# An antibody Fv against a Frankia I36 protein

## The starting interface

Our starting design was an antibody Fv set against a largely loop-built surface of a peptidase inhibitor family I36 protein from Frankia gtarii, possibly a single domain of it. All structures here were modelled, so every effect on binding is a prediction rather than a measurement.

The target: PAPGFSTAPTKSGRNDGGGSATHLDGVCNLYSTGDGDLCLWYFQKYWGSHADFYVSDNNLNNNTFSSLGIGQGSQVGNNAESAWNYDQHLTARVYTGVNSTGTWGTISPSSGGDFTSTFINNVESFIWT

The starting Fv: VH: QVQLQQSGPGLVKPSGTLSLTCAVSGASISSDYAWSWVRQSPGRGLEWIGGIDSLGYTTYSPSLKSRVTMSVDQPKNQFSLHLTSVTAADTAVYYCARFYNYFDYWGQGTLVTVSS VL: DIQLTQSPSSLSVSVGDRVTITCRASQAILDNLAWYQQKPGKAPKLLLYAASNLASGVPSRFSGSGSGTDFTLTISSLQPEDFATYYCQHSLGYNFFGGGTKVEIK

This is the structural model for those sequences.
Amino acid sequence: PAPGFSTAPTKSGRNDGGGSATHLDGVCNLYSTGDGDLCLWYFQKYWGSHADFYVSDNNLNNNTFSSLGIGQGSQVGNNAESAWNYDQHLTARVYTGVNSTGTWGTISPSSGGDFTSTFINNVESFIWT
Amino acid sequence: QVQLQQSGPGLVKPSGTLSLTCAVSGASISSDYAWSWVRQSPGRGLEWIGGIDSLGYTTYSPSLKSRVTMSVDQPKNQFSLHLTSVTAADTAVYYCARFYNYFDYWGQGTLVTVSS
Amino acid sequence: DIQLTQSPSSLSVSVGDRVTITCRASQAILDNLAWYQQKPGKAPKLLLYAASNLASGVPSRFSGSGSGTDFTLTISSLQPEDFATYYCQHSLGYNFFGGGTKVEIK
């Protein structure tokens, strides 16, 4: 994608709040458009099973880690220890409560790492901003 | 030390089912690892087939998932691969391996030939 | 899917040479990359994990570097037992292997 490409307020379905796993096998995608998934891992340093989210999710407790590895099948809410935002334009805003409630923090485009003490094993929703 | 010992027939008829078993010693199959099958042929190199964790959750390669199943036999400390409707393209050396982000222990390999 | 491209596909080298093998991912895979050594008739053996960490029992002449998309495996001084095929692998989504690099005696 070329520089100056404006972000749509909603990339096709990005903020529809579906709340379902979009990739049961846990593929962390970066598309040629620069769109990318938010990926969450069961352990720090991107270890263990992961879950990938193309669309904002208002209740991560309804989602499970889907990739092969330790933590597969566990609920994502309150069990993620690291993350990476593959999207090149949008920020992921993560929340400690469902439905964008509680304390929040941000994961900038093309960035991530281990969650801080406020968020480790404590994230329950996120939105694209 | 962890050892993975493979067993199963090395010859399968076309349209039949390839079935292999991997016996694990030195570790429990119920541990926090996943258990995988990988195959290797001269034309395709190493190809991951899929894996199963201690709770029975599976992940299969998209290209094979319609034909593959895996299972764990906890009392025997074994896991198994079944690949149906085989053709000559499924001729390969099949390996079982333990997975924790990476494949740290591998079985000895079994050449399976699909005779046409 | 995240593709891994290894280069070169093969190389001819002498004992004592410094060997460098590359693996390039089609998108960032952070440090989720492993290297394996395989000798004819044998299963692959894990050499390095998380891009740069030596697996147990692997000689220190093996080293790895890189993050993101570009990764290297280096053998500082090739030994006779190092003639083999080397594979990279990532575990982000599906498990995917590179095409391999065959290291042959010159």
């Amino acid at each position: 994608p070329a520089p100056g490409f404006s972000t749509a307020p909603t990339k096709s379905g990005r903020n529809d709040g579906g709340g379902s796993a979009t990739h049961l096998d846990g593929v962390c995608n970066l598309y040629s458009t620069g769109d990318g998934d938010l990926c969450l891992w069961y352990f720090q340093k991107y270890w263990g099973s992961h879950a990938d989210f193309y669309v904002s999710d208002n209740n991560l407790n309804n989602n499970t880690f889907s990739s092969l590895g330790i933590g597969q099948g566990s609920q994502v809410g309150n069990n993620a220890e690291s993350a990476w935002n593959y999207d090149q334009h949008l920020t992921a805003r993560v929340y400690t409560g469902v439905n964008s409630t509680g304390t929040w923090g941000t994961i900038s485009p093309s960035s991530g790492g281990d969650f801080t003490s406020t968020f480790i094993n404590n994230v329950e929703s996120f939105i694209w901003t | 030390q962890v050892q993975l010992q493979q067993s199963g027939p090395g010859l399968v008829k076309p349209s039949g089912t390839l079935s292999l078993t991997c016996a694990v010693s030195g570790a429990s199959i119920s541990s926090d690892y996943a258990w995988s099958w990988v195959r290797q042929s001269p034309g395709r190199g190493l190809e991951w087939i899929g894996g199963i964790d201690s709770l029975g959750y599976t992940t299969y390669s998209p290209s094979l998932k319609s034909r593959v199943t895996m299972s764990v036999d906890q009392p025997k400390n074994q896991f198994s691969l079944h690949l149906t409707s085989v053709t000559a393209a499924d001729t390969a050396v099949y390996y079982c391996a333990r997975f924790y982000n990476y494949f740290d222990y591998w079985g000895q390999g079994t050449l399976v030939t699909v005779s046409s | 899917d995240i593709q891994l491209t290894q280069s070169p596909s093969s190389l001819s080298v002498s004992v004592g040479d410094r060997v460098t093998i590359t693996c390039r991912a089609s998108q960032a895979i952070l440090d989720n990359l492993a290297w394996y050594q395989q000798k004819p008739g044998k299963a692959p053996k894990l050499l390095l994990y998380a891009a740069s960490n030596l697996a147990s029992g692997v000689p220190s002449r093996f080293s790895g570097s890189g993050s993101g998309t570009d990764f290297t495996l280096t053998i500082s001084s090739l030994q006779p037992e190092d003639f083999a095929t080397y594979y990279c692998q990532h575990s982000l989504g599906y498990n995917f292997f590179g095409g391999g690099t065959k290291v042959e005696i010159k």

Numbering runs sequentially along each chain. H: and L: mark the binder's heavy and light chains, and unprefixed residues belong to the target.

The heavy chain covered the loop from Leu68 to Gly73, while its CDR-H3 also gathered around Trp47. On the light chain, L:Leu30 lay against Trp41, Tyr46 and Trp84, and CDR-L3 reached Val27, Cys28 and His50. Each round was built on the best design so far, which we will call the reference.

## CDR-H2 and the loop around Gln72

Round one introduced H:Asp53Thr and L:Asp31Glu, and predicted affinity improved greatly. In CDR-H2, H:Asp53 had only grazed Gly69 and Gln72, whereas threonine rested against Gln72. Framework residue H:Trp48 also reached Leu68, although L:Leu92 lost its packing against Cys28 and L:Gly93 its hydrogen bond to His50.

Position L:31 made no lasting contact either way. An uncharged side chain at H:53 is therefore the more tempting explanation, but the two were not separated. Both were carried forward as the new reference.

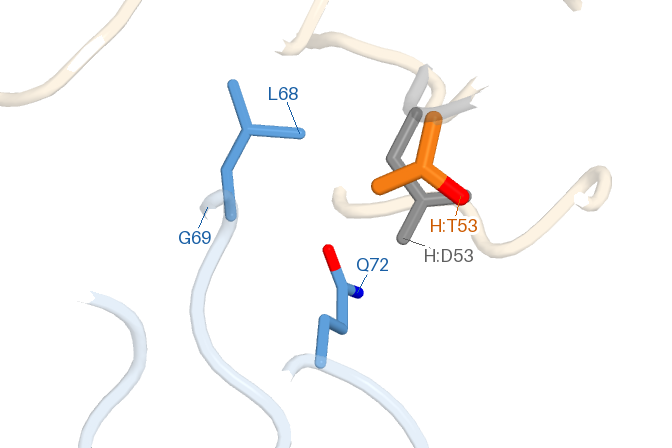
H:Asp53Thr with Leu68, Gly69 and Gln72, showing the old side chain in gray, the new one in orange and target residues in blue. Each close-up shows one of several predicted models, with close polar atoms joined by dashes; the description keeps to bonds found in a majority of the models.

Round two combined H:Gly51Val with H:Thr58Gln, and modelled binding strength seemed far below the reference. H:Gly51 had sat just within reach of Leu68, and the backbone of H:Thr58 had hydrogen-bonded to Gln72. The variant could not be placed reliably, leaving no new contacts to read. Perhaps valine needed room that glycine had left free.

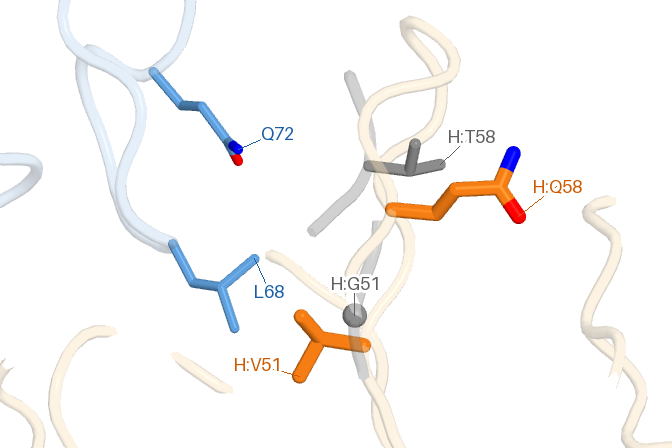
H:Gly51Val and H:Thr58Gln with the target's Leu68 and Gln72.

## The CDR3 loops and their neighbours

With H:Asn101Lys and L:Leu92Gln in round three, predicted affinity fell relative to the reference. Lysine stayed against Trp47 but exchanged asparagine's hydrogen bond to the Gly48 backbone for bonds to the backbone of Lys45 and Tyr46. In CDR-L3, glutamine kept the backbone bond with Cys28, left Trp41 and bonded to Tyr86, which L:Ala28 released. The new polar contacts apparently did not repay what was lost.

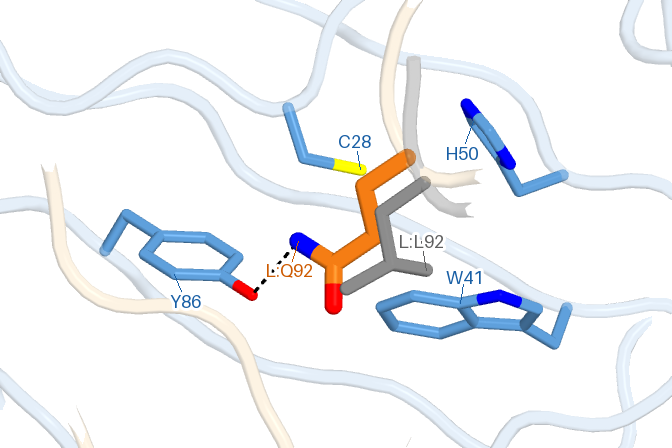
L:Leu92Gln with the target's Cys28, Trp41, His50 and Tyr86.

In round four, H:Asn101Ile and L:Tyr49Arg left the modelled hold on the target looser. Isoleucine still met Trp47, but its hydrocarbon side chain could not bond to Gly48. In the framework, arginine lost the tyrosine's faint touch on Trp47, and H:Tyr102 also came away from that ring. Either loss could have mattered.

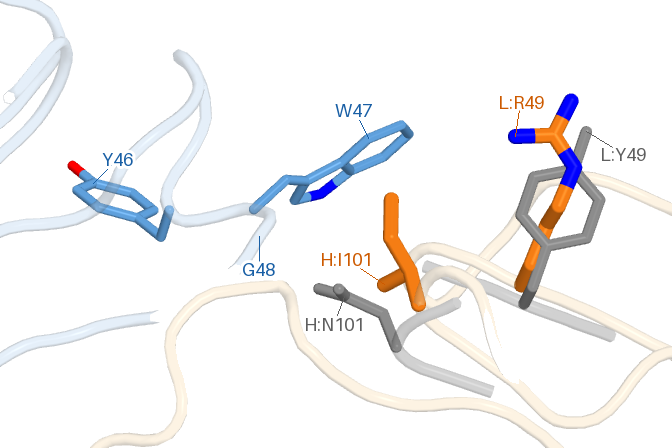
H:Asn101Ile and L:Tyr49Arg with the target's Tyr46, Trp47 and Gly48.

Round five brought H:Asp32Gln and L:Ser91Thr, which on this prediction would make binding little different. In CDR-H1, glutamine leaned on Ile70 as aspartate had, suggesting that the charge was dispensable. Threonine, like serine, only brushed His50, and H:Thr59 slipped off Leu68. The reference stood.

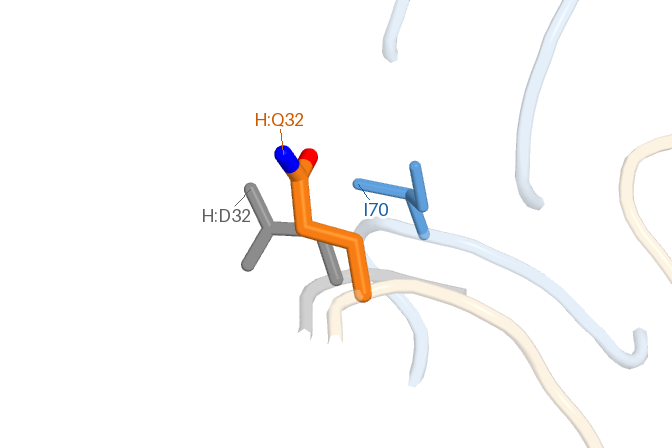
H:Asp32Gln with the target's Ile70.

In round six, with H:Tyr57Phe and L:Leu92Pro, the computed interaction lost strength against the reference. Phenylalanine preserved the contacts with Gln72 and Gly73. Proline, which has no backbone NH, lost both the Cys28 bond and the Trp41 contact, and merely skimmed His50. L:Ala28 also let go of Tyr86, and L:Leu30 of Trp41, while H:Pro62 gained a contact with Pro3. The pattern pointed toward the proline, without isolating it.

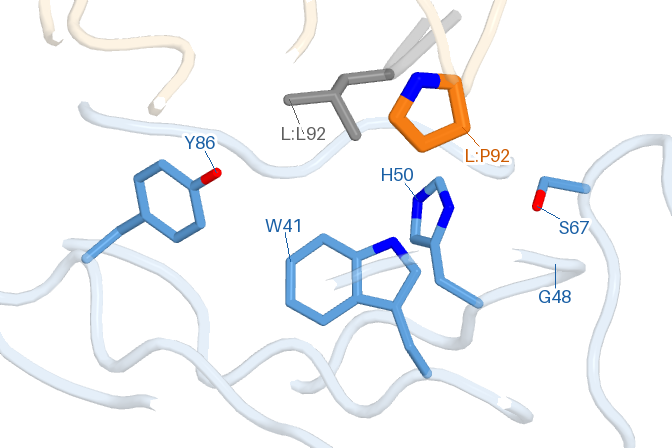
L:Leu92Pro with the target's Trp41, Gly48, His50, Ser67 and Tyr86.

After H:Thr58Asp and H:Tyr100Phe in round seven, predicted affinity was essentially unchanged. Phenylalanine met Phe43, Trp47 and Ile70 just as tyrosine had, so the hydroxyl seemed unnecessary. Aspartate lost the backbone bond to Gln72, and H:Thr59 lost its packing and hydrogen bond with Leu68, while H:Phe99 gained Gly69. Neither substitution was kept.

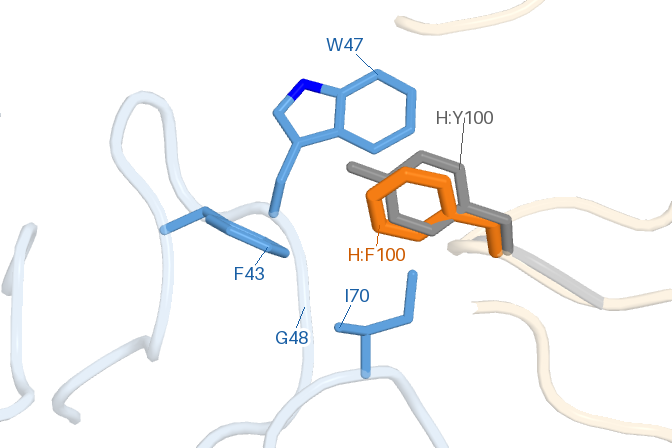
H:Tyr100Phe with the target's Phe43, Trp47, Gly48 and Ile70.

## The surfaces around Leu68, Trp47 and Trp84

Round eight paired H:Gly51Thr with L:Leu30Tyr, and predicted binding strength seemed far lower than for the reference. No trustworthy pose emerged, so we could not tell whether tyrosine suited leucine's place against Trp41, Tyr46 and Trp84. The same uncertainty had followed the earlier replacement of H:Gly51, which cast suspicion on that position.

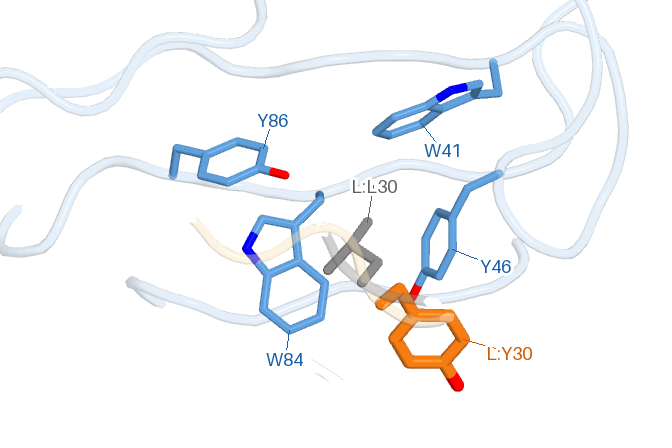
L:Leu30Tyr, laid onto the earlier design's pose, with the target's Trp41, Tyr46, Trp84 and Tyr86.

For round nine's H:Tyr100Leu and H:Asn101Leu, computed affinity fell. H:Leu100 kept Trp47 and Ile70 but missed Phe43. H:Leu101 stayed on Trp47 without bonding to Gly48, and both H:Trp48 and H:Thr59 withdrew from Leu68. Lysine, isoleucine and leucine at H:101 had all forfeited the Gly48 bond in designs that ranked lower, suggesting that asparagine's short amide fitted here.

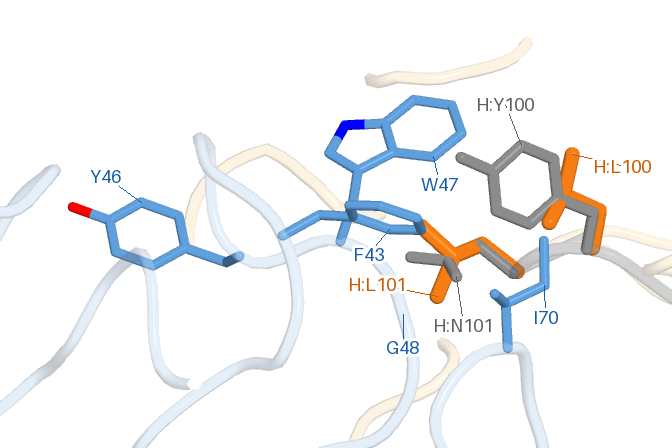
H:Tyr100Leu and H:Asn101Leu with the target's Phe43, Tyr46, Trp47, Gly48 and Ile70.

In round ten, H:Gly51Met and H:Tyr57Gly left the predicted hold much looser, and again the model could not settle on a placement. This pair removed the ring that had covered Gln72 and Gly73 and added bulk near Leu68. Branched, polar and flexible replacements for H:Gly51 had now fared alike. The position may have no room for a side chain, although each came with another substitution.

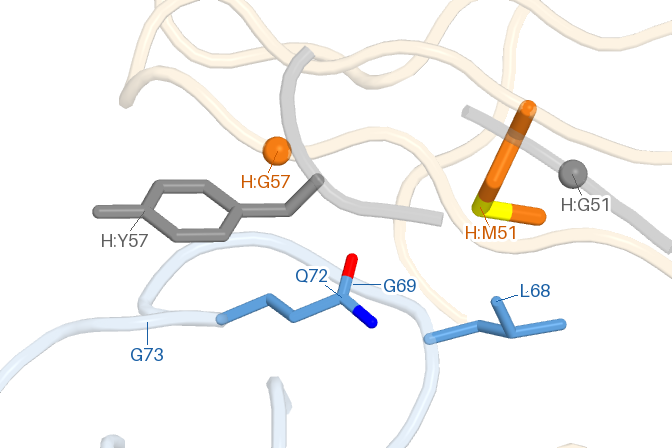
H:Tyr57Gly and H:Gly51Met with the target's Leu68, Gly69, Gln72 and Gly73.

Round eleven introduced H:Tyr57Asp and H:Phe99Met, which on this prediction would make binding much weaker. Aspartate reached Gln72 but not Gly73, while methionine retained phenylalanine's contact with Leu68. A flat ring can lie closely over a glycine, and a small carboxylate was probably a poor substitute, though losing the ring at H:99 may also have contributed.

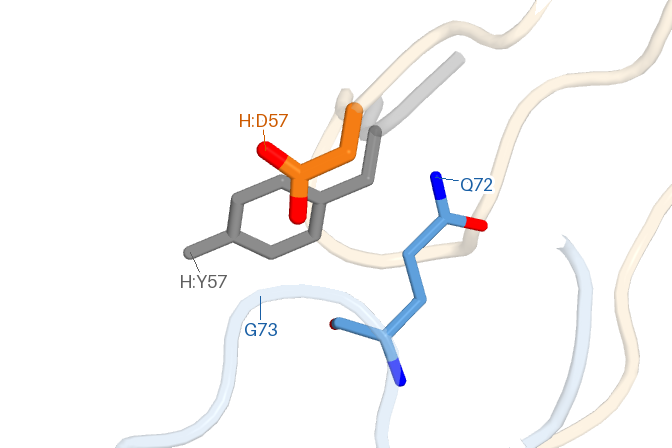
H:Tyr57Asp with the target's Gln72 and Gly73.

## CDR-L1 and the heavy-chain aromatics

With L:Leu30Phe and L:Ser91Gly in round twelve, the modelled interaction gained strength over the reference. Phenylalanine kept Trp41, Tyr46 and Trp84 and extended to Tyr86, plausibly because a broad ring suited this aromatic cluster. Glycine gave up serine's marginal contact with His50.

Nearby, L:Asn32 settled against Trp47, and L:Gln27 gained Tyr86 while losing its bond to the backbone of the target's Leu30. Although the credit could not be divided, both substitutions entered the new reference.

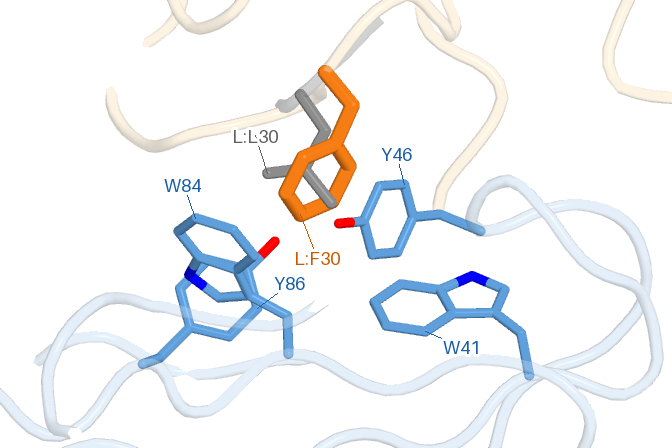
L:Leu30Phe with the target's Trp41, Tyr46, Trp84 and Tyr86.

After H:Tyr57Glu and H:Tyr100Phe in round thirteen, predicted affinity was sharply reduced. Glutamate still touched Gln72 and Gly73, and phenylalanine added Phe43 to Trp47 and Ile70. Only the H:Thr59 contact with Leu68 went, so the contacts hardly explained the size of the drop. Because H:Tyr100Phe had seemed tolerated in round seven, exchanging the H:57 ring for a charge was the likelier cause.

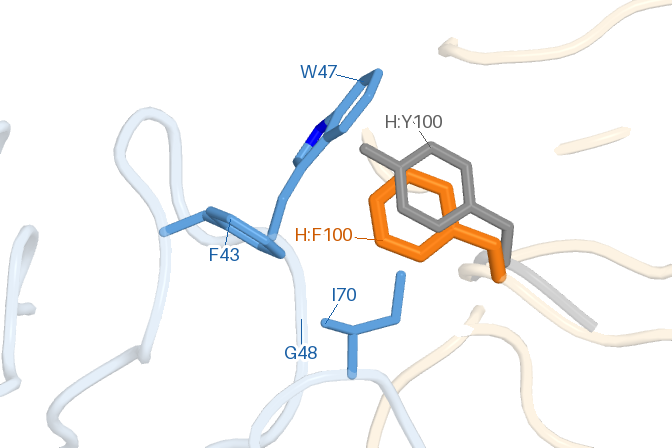
H:Tyr100Phe with the target's Phe43, Trp47, Gly48 and Ile70.

Round fourteen combined L:Ala28Leu with L:Phe30Leu, and computed binding strength seemed lower than for the reference. L:Leu28 lay against Trp84 and Tyr86 but lacked alanine's backbone bond to Tyr86, while L:Leu30 retained only Tyr46 and Trp84.

L:Gln27 traded Tyr86 for Asn29 and a bond to the target's Leu30 backbone. L:Tyr49 gained Trp47, but L:Asn32 lost both that contact and its bond to the Tyr46 backbone. Two leucines apparently served this cluster less well than alanine and phenylalanine had.

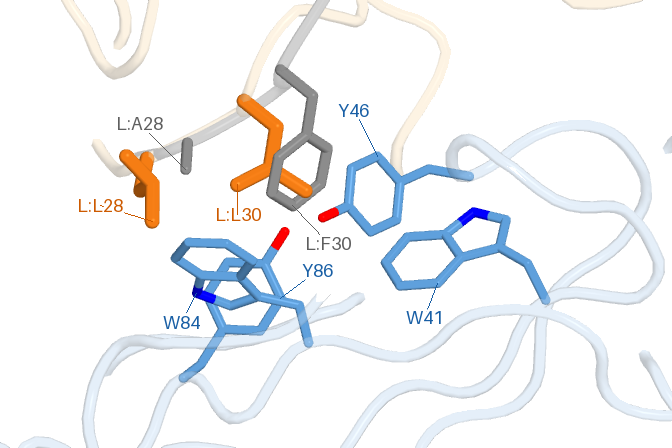
L:Phe30Leu and L:Ala28Leu with the target's Trp41, Tyr46, Trp84 and Tyr86.

## The interface as a whole

The best design was that of round twelve, carrying H:Asp53Thr, L:Asp31Glu, L:Leu30Phe and L:Ser91Gly. It was predicted to bind far better than the start, with a confidently modelled interface.

Its sequence: VH: QVQLQQSGPGLVKPSGTLSLTCAVSGASISSDYAWSWVRQSPGRGLEWIGGITSLGYTTYSPSLKSRVTMSVDQPKNQFSLHLTSVTAADTAVYYCARFYNYFDYWGQGTLVTVSS VL: DIQLTQSPSSLSVSVGDRVTITCRASQAIFENLAWYQQKPGKAPKLLLYAASNLASGVPSRFSGSGSGTDFTLTISSLQPEDFATYYCQHGLGYNFFGGGTKVEIK

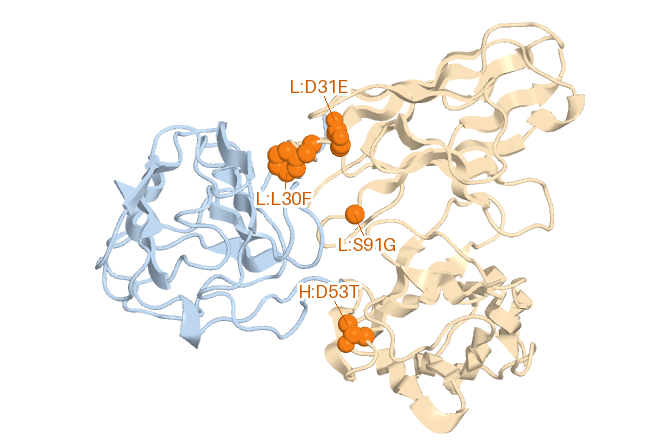
The whole final complex, with the target in pale blue, the binder in pale orange and side chains that differ from the start as orange spheres.

Bearing in mind that substitutions always came in pairs, the predictions favored an aromatic ring at H:57 over Gln72 and Gly73, with uncharged threonine at H:53 and glycine at H:51. Around Trp47, they favored tyrosine or phenylalanine at H:100 and asparagine at H:101, bonded to the Gly48 backbone. On the light chain, they favored phenylalanine at L:30 among the target's aromatics, alanine at L:28 beside Tyr86, and leucine at L:92 against Trp41.

Positions H:32, H:58 and L:91 seemed more forgiving. The choices to avoid, on these predictions, were a larger residue at H:51, an acid or glycine at H:57, losing the amide at H:101, and glutamine or proline at L:92.